User: The target is a DUF1893 domain-containing protein from a Spirochaetales bacterium.

Target sequence: MNRTTLPSWLIQRSLPKGISLQVLDNDQHILFESTGKWLHPLLELERYVITHPLDTKTLFLHDRVTGRAAAALTVLLGFSCVKSKVLSKSAELLFTRYSVAYAFDEMVDRIDCMTEQLIDDSMTLETIRRMIENRITTKC

Starting nanobody: EVQLVESGGGLVQAGESLRLSCAASGSVSSLYLMGWYRQPPGKQREGVAAIVLGEEPQYAESVKGRFAISKANAKNTVYLQMNSLRPEDTAVYYCKVMGPLGQYWGQGTQVTVSS

The predicted pose of the binder on its target:
């Protein structure tokens, strides 16, 4: 797979109404989806991957809103190809750092939520993941 | 660039115990998940137990109370203690790790439980 390019079908794709996250294969079969808010879809996916082997390196993640916390989880889950409807600049920096191929419909400077205000660009993936766990009951 | 080697499999009788180990080497910093999966004969690979960074160990319902996962951080090694083994536990057991460089699988170790 060419990790510097995304397939056109993903770049041009829109999430179905009411769906916040989907995982797709090369044939565009939906292997996982969620209607959850904030980081909950990625945390649900984490639980799913623990009990169901998914080769996330070869799969495609389509997320509605990707801030730096979501980008950290996406990298930790092993995705290398991602489409976001809304992507923050700090999330883009993280994807670039970890060589994740990405596309987006809209770029924003920062996702407006309390968890994103606590994350700075110097934090490791491990530190971000632990902070997410400590704040899992907090709305974004 | 992570290598995983499983060991500790074998043939045992129902009710006996086995301890599997999985040693990780290579680029092993920042491992996020370390876990055990199994593939029973003629079936798809399924999750057994996992340790996720910052969380308590997690188990498949079929092994709760019988299996215990643990980690020796200094050795980058994860263990699966399997007690009260049943013929249904017969499978190739695979170690899996996950981190920023992706997901990695071991070669597998056979566990066979005879009645």

Reply: The structures and binding effects here are all model predictions, so experiments might show something different.

User: Numbering each chain sequentially, the first mutant is V52->I/G54->D/Q58->H, in the binder's CDR2. V52 rests on target I50, while G54 and Q58 only graze target E133 and I50, respectively. Is the predicted effect on binding a gain, a loss or neutral?

Reply: A large predicted gain, making this the current lead. I52 reaches target E46 as well as I50, H58 settles against I50, and D54 forms a salt bridge with target R130. Binder L53 also picks up R130, though L33 and M98 lose contact with target I50 and V49, respectively. Fuller packing and the charge pair may both help, but the credit cannot be divided.

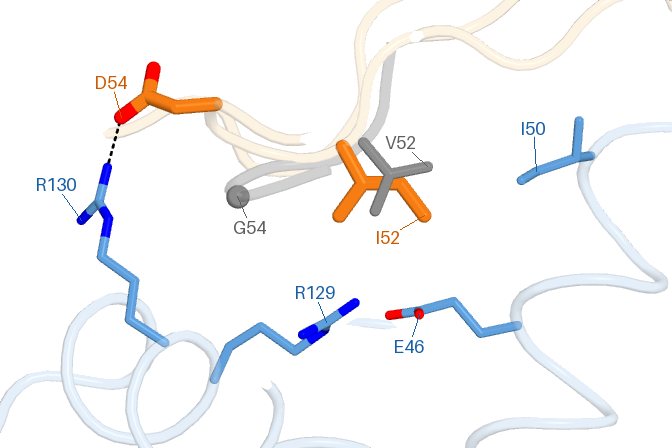
V52->I and G54->D near target E46, I50, R129 and R130, with old side chains gray, new ones orange and target residues blue. Here and below, any dashes link polar atoms that lie close in one sampled model; the text follows the consensus of the predictions, so the two can differ.

User: Binder Y32, in CDR1, hydrogen-bonds to target E46 and lies against L76 and R129. L53, in CDR2, leans on target E126, R129 and R130, and G99, in CDR3, has no lasting contact. Would Y32->G/L53->H/G99->S disrupt binding?

Reply: Yes, predicted binding is severely disrupted, so the current lead stays. The binder cannot be placed reliably, leaving no new contacts to interpret. Losing the tyrosine ring or the leucine could plausibly be responsible.

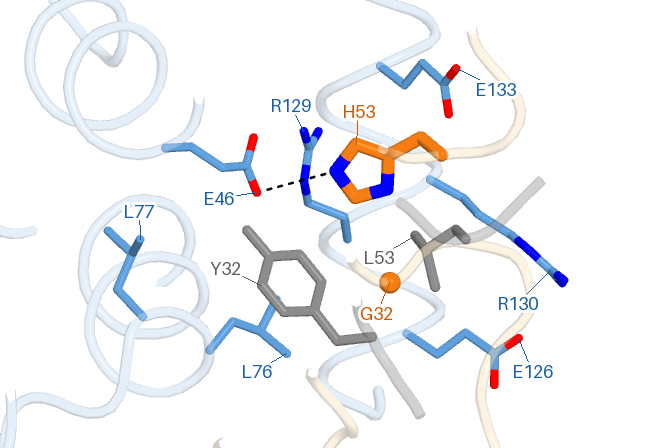
L53->H and Y32->G, with target E46, L76, E126, R129 and R130.

User: Binder Q103, in CDR3, hydrogen-bonds to target T56 and the backbone of L77, while L53 sits against the helix carrying E126, R129 and R130. How does L53->H/Q103->W compare with the current lead in affinity?

Reply: It is predicted to fall far short and is dropped. Again, no dependable binding arrangement emerges. Histidine at 53 is common to both mutants, but replacing a flexible amide with bulky tryptophan could be damaging in itself.

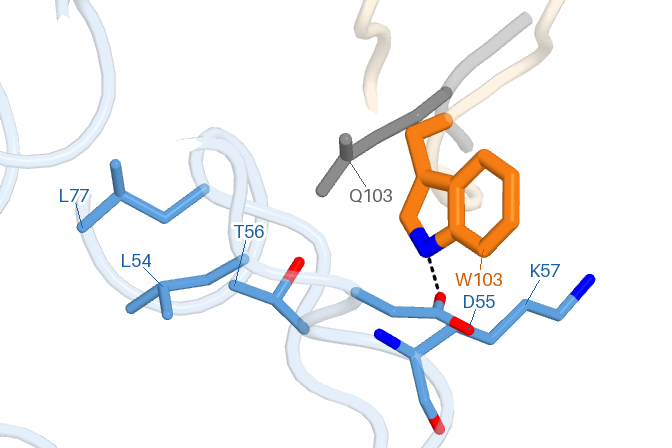
Q103->W, with target L54, T56 and L77.

User: For L53->A alone, which shortens the side chain touching target E126, R129 and R130, in which direction does binding move?

Reply: Steeply downward in the prediction, so leucine stays. Alanine only brushes R129, and new contacts from binder E55 and H58 to target R47 do not compensate. Glutamate and arginine have hydrocarbon stretches beneath their charged tips, and leucine probably covers these in a way a methyl group cannot.

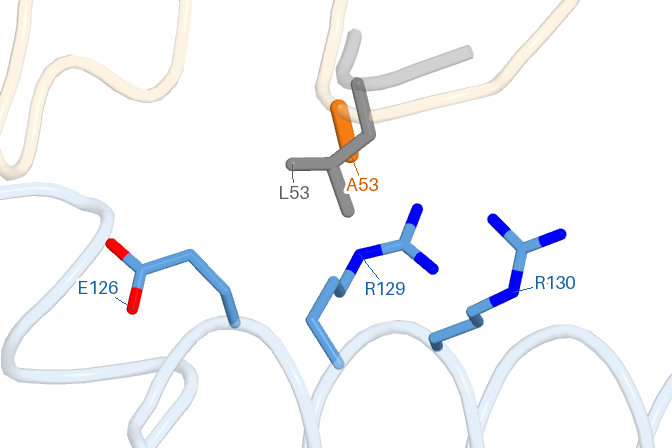
L53->A, with target E126, R129 and R130.

User: Q103->T changes the binder glutamine that hydrogen-bonds to target T56 and the L77 backbone. Does this mutant hold the target more tightly?

Reply: Seemingly not; its modelled grip loosens, and glutamine is kept. Threonine makes only a faint contact with T56, and the hydrogen bonds disappear. It is polar too, but probably too short to reach those partners.

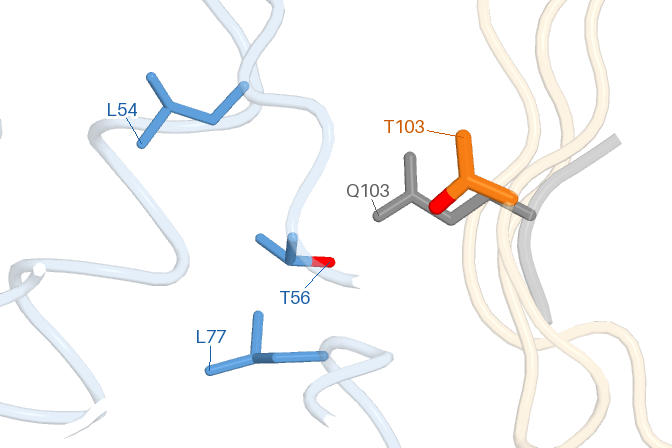
Q103->T, with target L54, T56 and L77.

User: Describe the change in predicted affinity from L53->V, again replacing the binder leucine beside target E126, R129 and R130.

Reply: Predicted affinity falls sharply, and the current lead stands. Valine retains only the R130 contact. Being hydrophobic is apparently insufficient here, and the side chain also needs the length to span this patch.

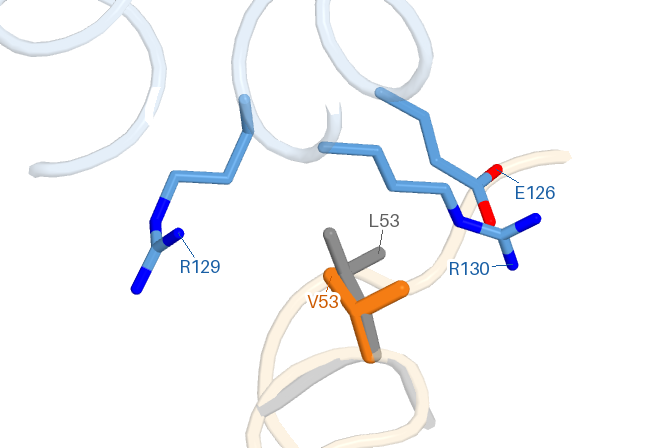
L53->V, with target E126, R129 and R130.

User: Neither L101 nor G102, in the binder's CDR3, touches the target consistently. Would you label L101->M/G102->Q a gain, a loss or neutral?

Reply: A predicted gain, and it becomes the current lead. M101 nestles against target V75, S80, Y98 and V100, and its backbone hydrogen-bonds to that of V75. Q102 remains without a stable contact. Flexible methionine seems to suit this largely hydrophobic patch, although Q102 could contribute by shaping the loop.

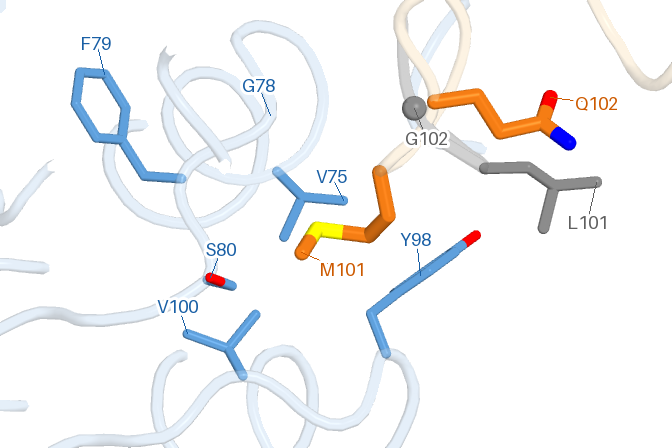
L101->M and G102->Q, with target V75, S80, Y98 and V100.

User: In this new lead, binder G99 just skims target V75 and L76. Would G99->L disrupt binding?

Reply: No, it enhances predicted binding and is carried into the current lead. L99 only grazes L76, so direct contacts do not explain the gain. Replacing glycine might steady CDR3, but that is conjecture.

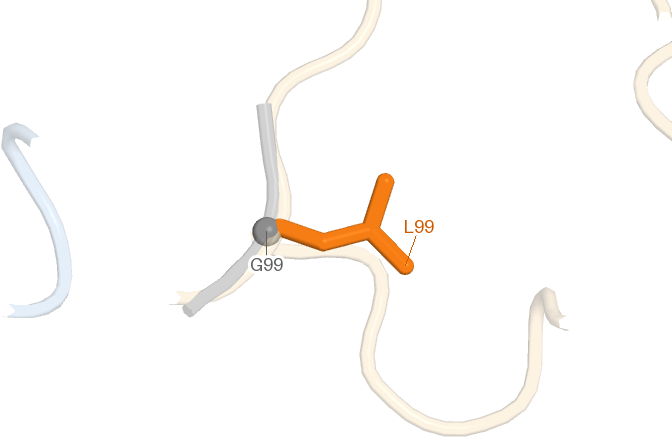
G99->L, with no target residue near enough to be drawn.

User: Binder H58 lies against target I50. How does H58->Q, which restores the starting residue, compare with the current lead?

Reply: It matches the lead closely in predicted affinity, and histidine is retained. Glutamine lies against I50 too, so the ring seems unnecessary. This suggests that the first mutant's gain owes little to position 58, though the binder has changed since then.

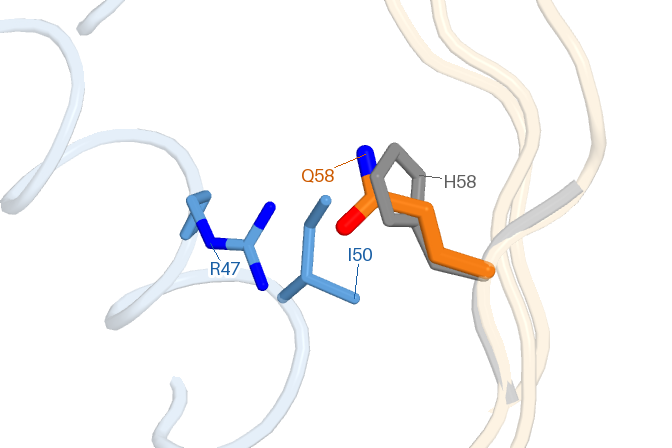
H58->Q, with target R47 and I50.

User: Binder A50, in CDR2, also touches target I50. Which way does A50->N shift binding?

Reply: There is no clear predicted shift, so alanine stays. Asparagine keeps the I50 contact, while binder Y37 loses its hydrogen bond to the target V49 backbone. The site appears to accommodate a somewhat larger, polar residue without benefit.

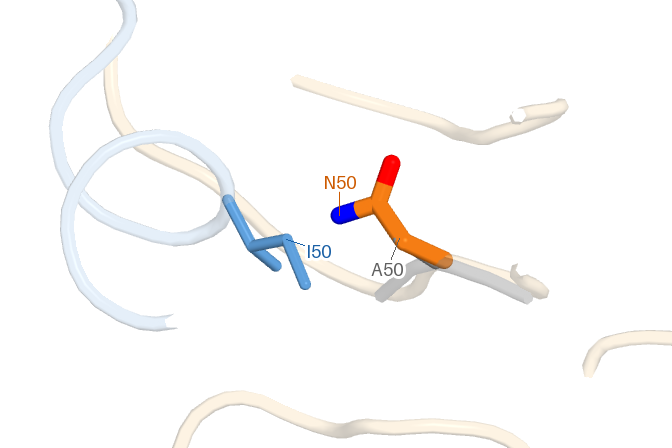
A50->N, with target I50.

User: Binder Y32 hydrogen-bonds to target E46 and touches L76, L53 covers target E126, R129 and R130, and D54 pairs with R130. Does Y32->N/L53->N/D54->T hold on more tightly?

Reply: Seemingly not; its predicted grip is far weaker, and it is set aside. No trustworthy placement is found. Small polar residues replace an aromatic ring, a hydrophobic side chain and a charge. Given the alanine and valine results, position 53 could be enough to explain it, but no mutation is isolated.

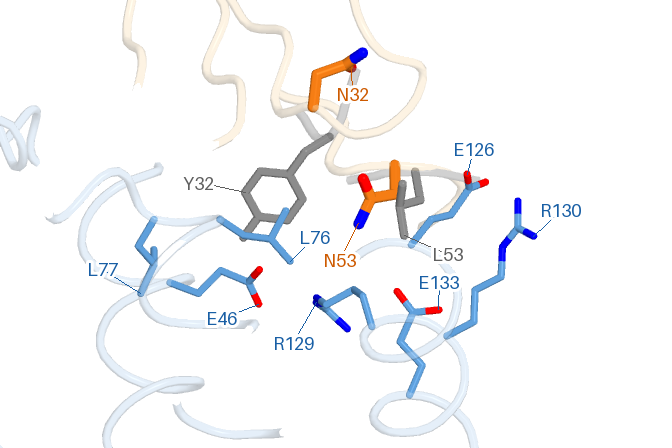
L53->N and Y32->N, with target E46, L76, E126, R129 and R130.

User: What happens to predicted affinity with A50->G, which removes the binder methyl group touching target I50?

Reply: Predicted affinity holds steady, and the current lead is unchanged. Glycine scarcely reaches I50, but binder L33 now contacts it, perhaps compensating. Binder Y37 and Q103 lose hydrogen bonds to the target backbone, and P100 loses target Y98, at little apparent cost. Like asparagine, glycine suggests a tolerant position.

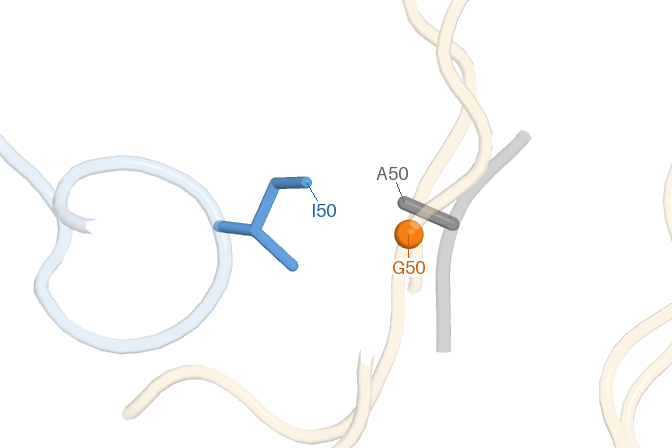
A50->G, with target I50.

User: Binder D54 forms a salt bridge with target R130. Is D54->E a gain, a loss or neutral?

Reply: Neutral in the prediction, so aspartate remains. The longer glutamate keeps the charge but makes only glancing contact with R130. The close salt bridge therefore seems dispensable, although a general attraction may persist.

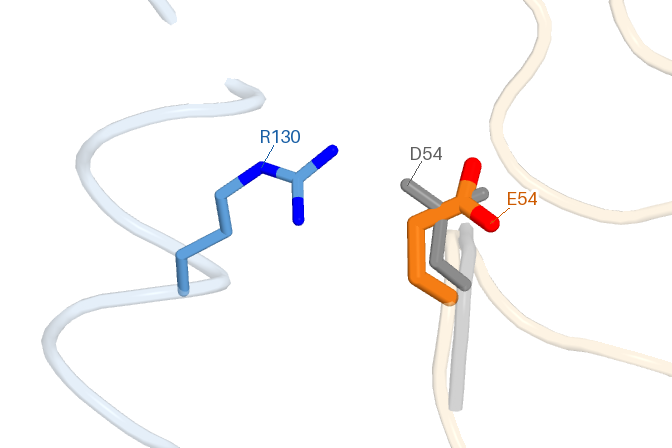
D54->E, with target R130.

User: Binder E55, in CDR2, makes a salt bridge with target R129 but also sits against the like-charged E133. Would E55->Y disrupt binding?

Reply: No, predicted binding looks undisturbed, and the current lead is kept. Tyrosine rests on target R130 and E133, and binder Y32 regains contact with R129. The added packing and relief from repulsion may offset the lost salt bridge.

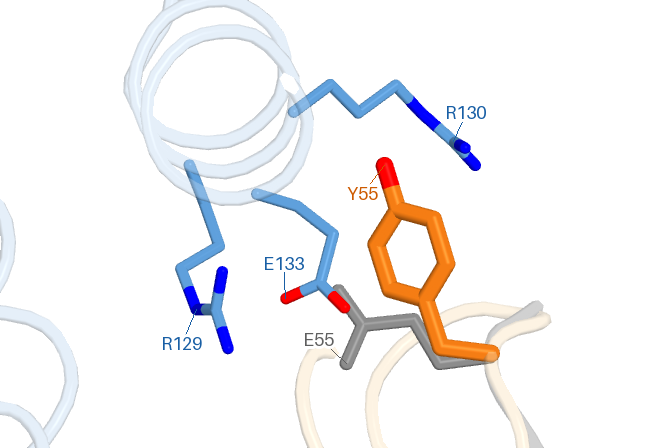
E55->Y, with target R129, R130 and E133.

User: How does L53->F, at the binder leucine touching target E126, R129 and R130, compare with the current lead?

Reply: Its predicted affinity is about the same, so leucine stays. Phenylalanine keeps E126 and R129 and trades R130 for target L76. Binder D54 loses its salt bridge and ends up near the like-charged E126. Unlike alanine and valine, the ring appears large enough to provide the necessary hydrophobic cover.

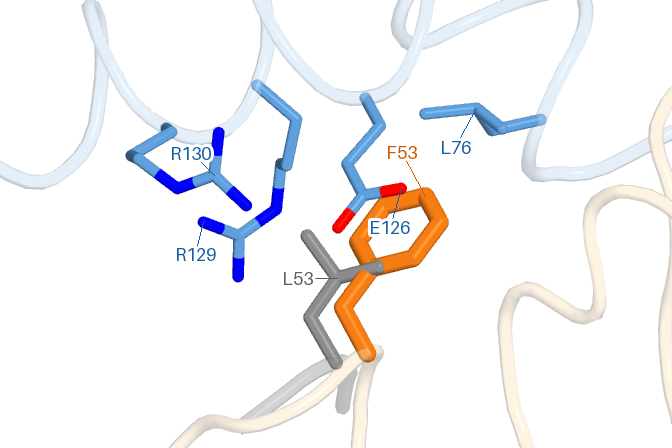
L53->F, with target L76, E126 and R129.

User: Which design is best overall, and what does this target want from a binder?

Reply: The best carries V52->I/G54->D/Q58->H/G99->L/L101->M/G102->Q. It is predicted to bind far better than the start, with a confidently modelled interface.

Final sequence: EVQLVESGGGLVQAGESLRLSCAASGSVSSLYLMGWYRQPPGKQREGVAAIILDEEPHYAESVKGRFAISKANAKNTVYLQMNSLRPEDTAVYYCKVMLPMQQYWGQGTQVTVSS

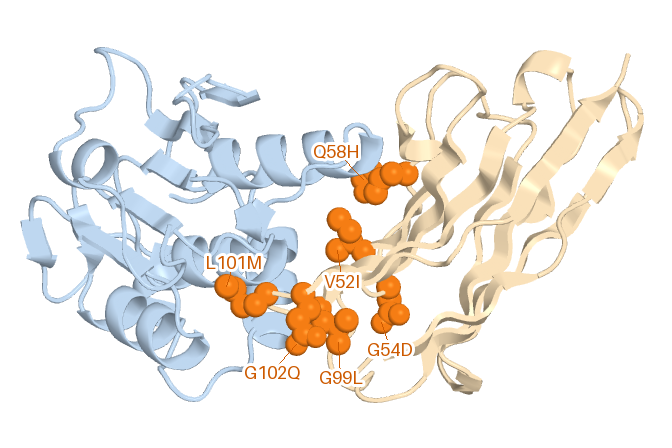
The final complex, with the target pale blue, the binder pale orange and side chains that differ from the start as orange spheres.

The predictions favor a sizeable hydrophobic residue at binder position 53, leucine or phenylalanine, against the target helix bearing E126 and R129. In CDR3 they favor glutamine at 103 to hydrogen-bond with target T56 and nearby backbone, leucine over glycine at 99, and M101 alongside Q102, with methionine covering target V75, Y98 and V100.

Binder I52 and framework Y37 enclose target I50, while Y32 engages target E46 and L76. These look worth preserving, though none is changed in isolation. Binder positions 50, 54, 55 and 58 accept the single substitutions tried, and neither CDR2 salt bridge appears essential by itself.

The predictions weigh against shortening binder residue 53 or 103. Histidine or asparagine at 53, tryptophan at 103 and removal of the Y32 ring also look risky, although that evidence comes only from combined mutations.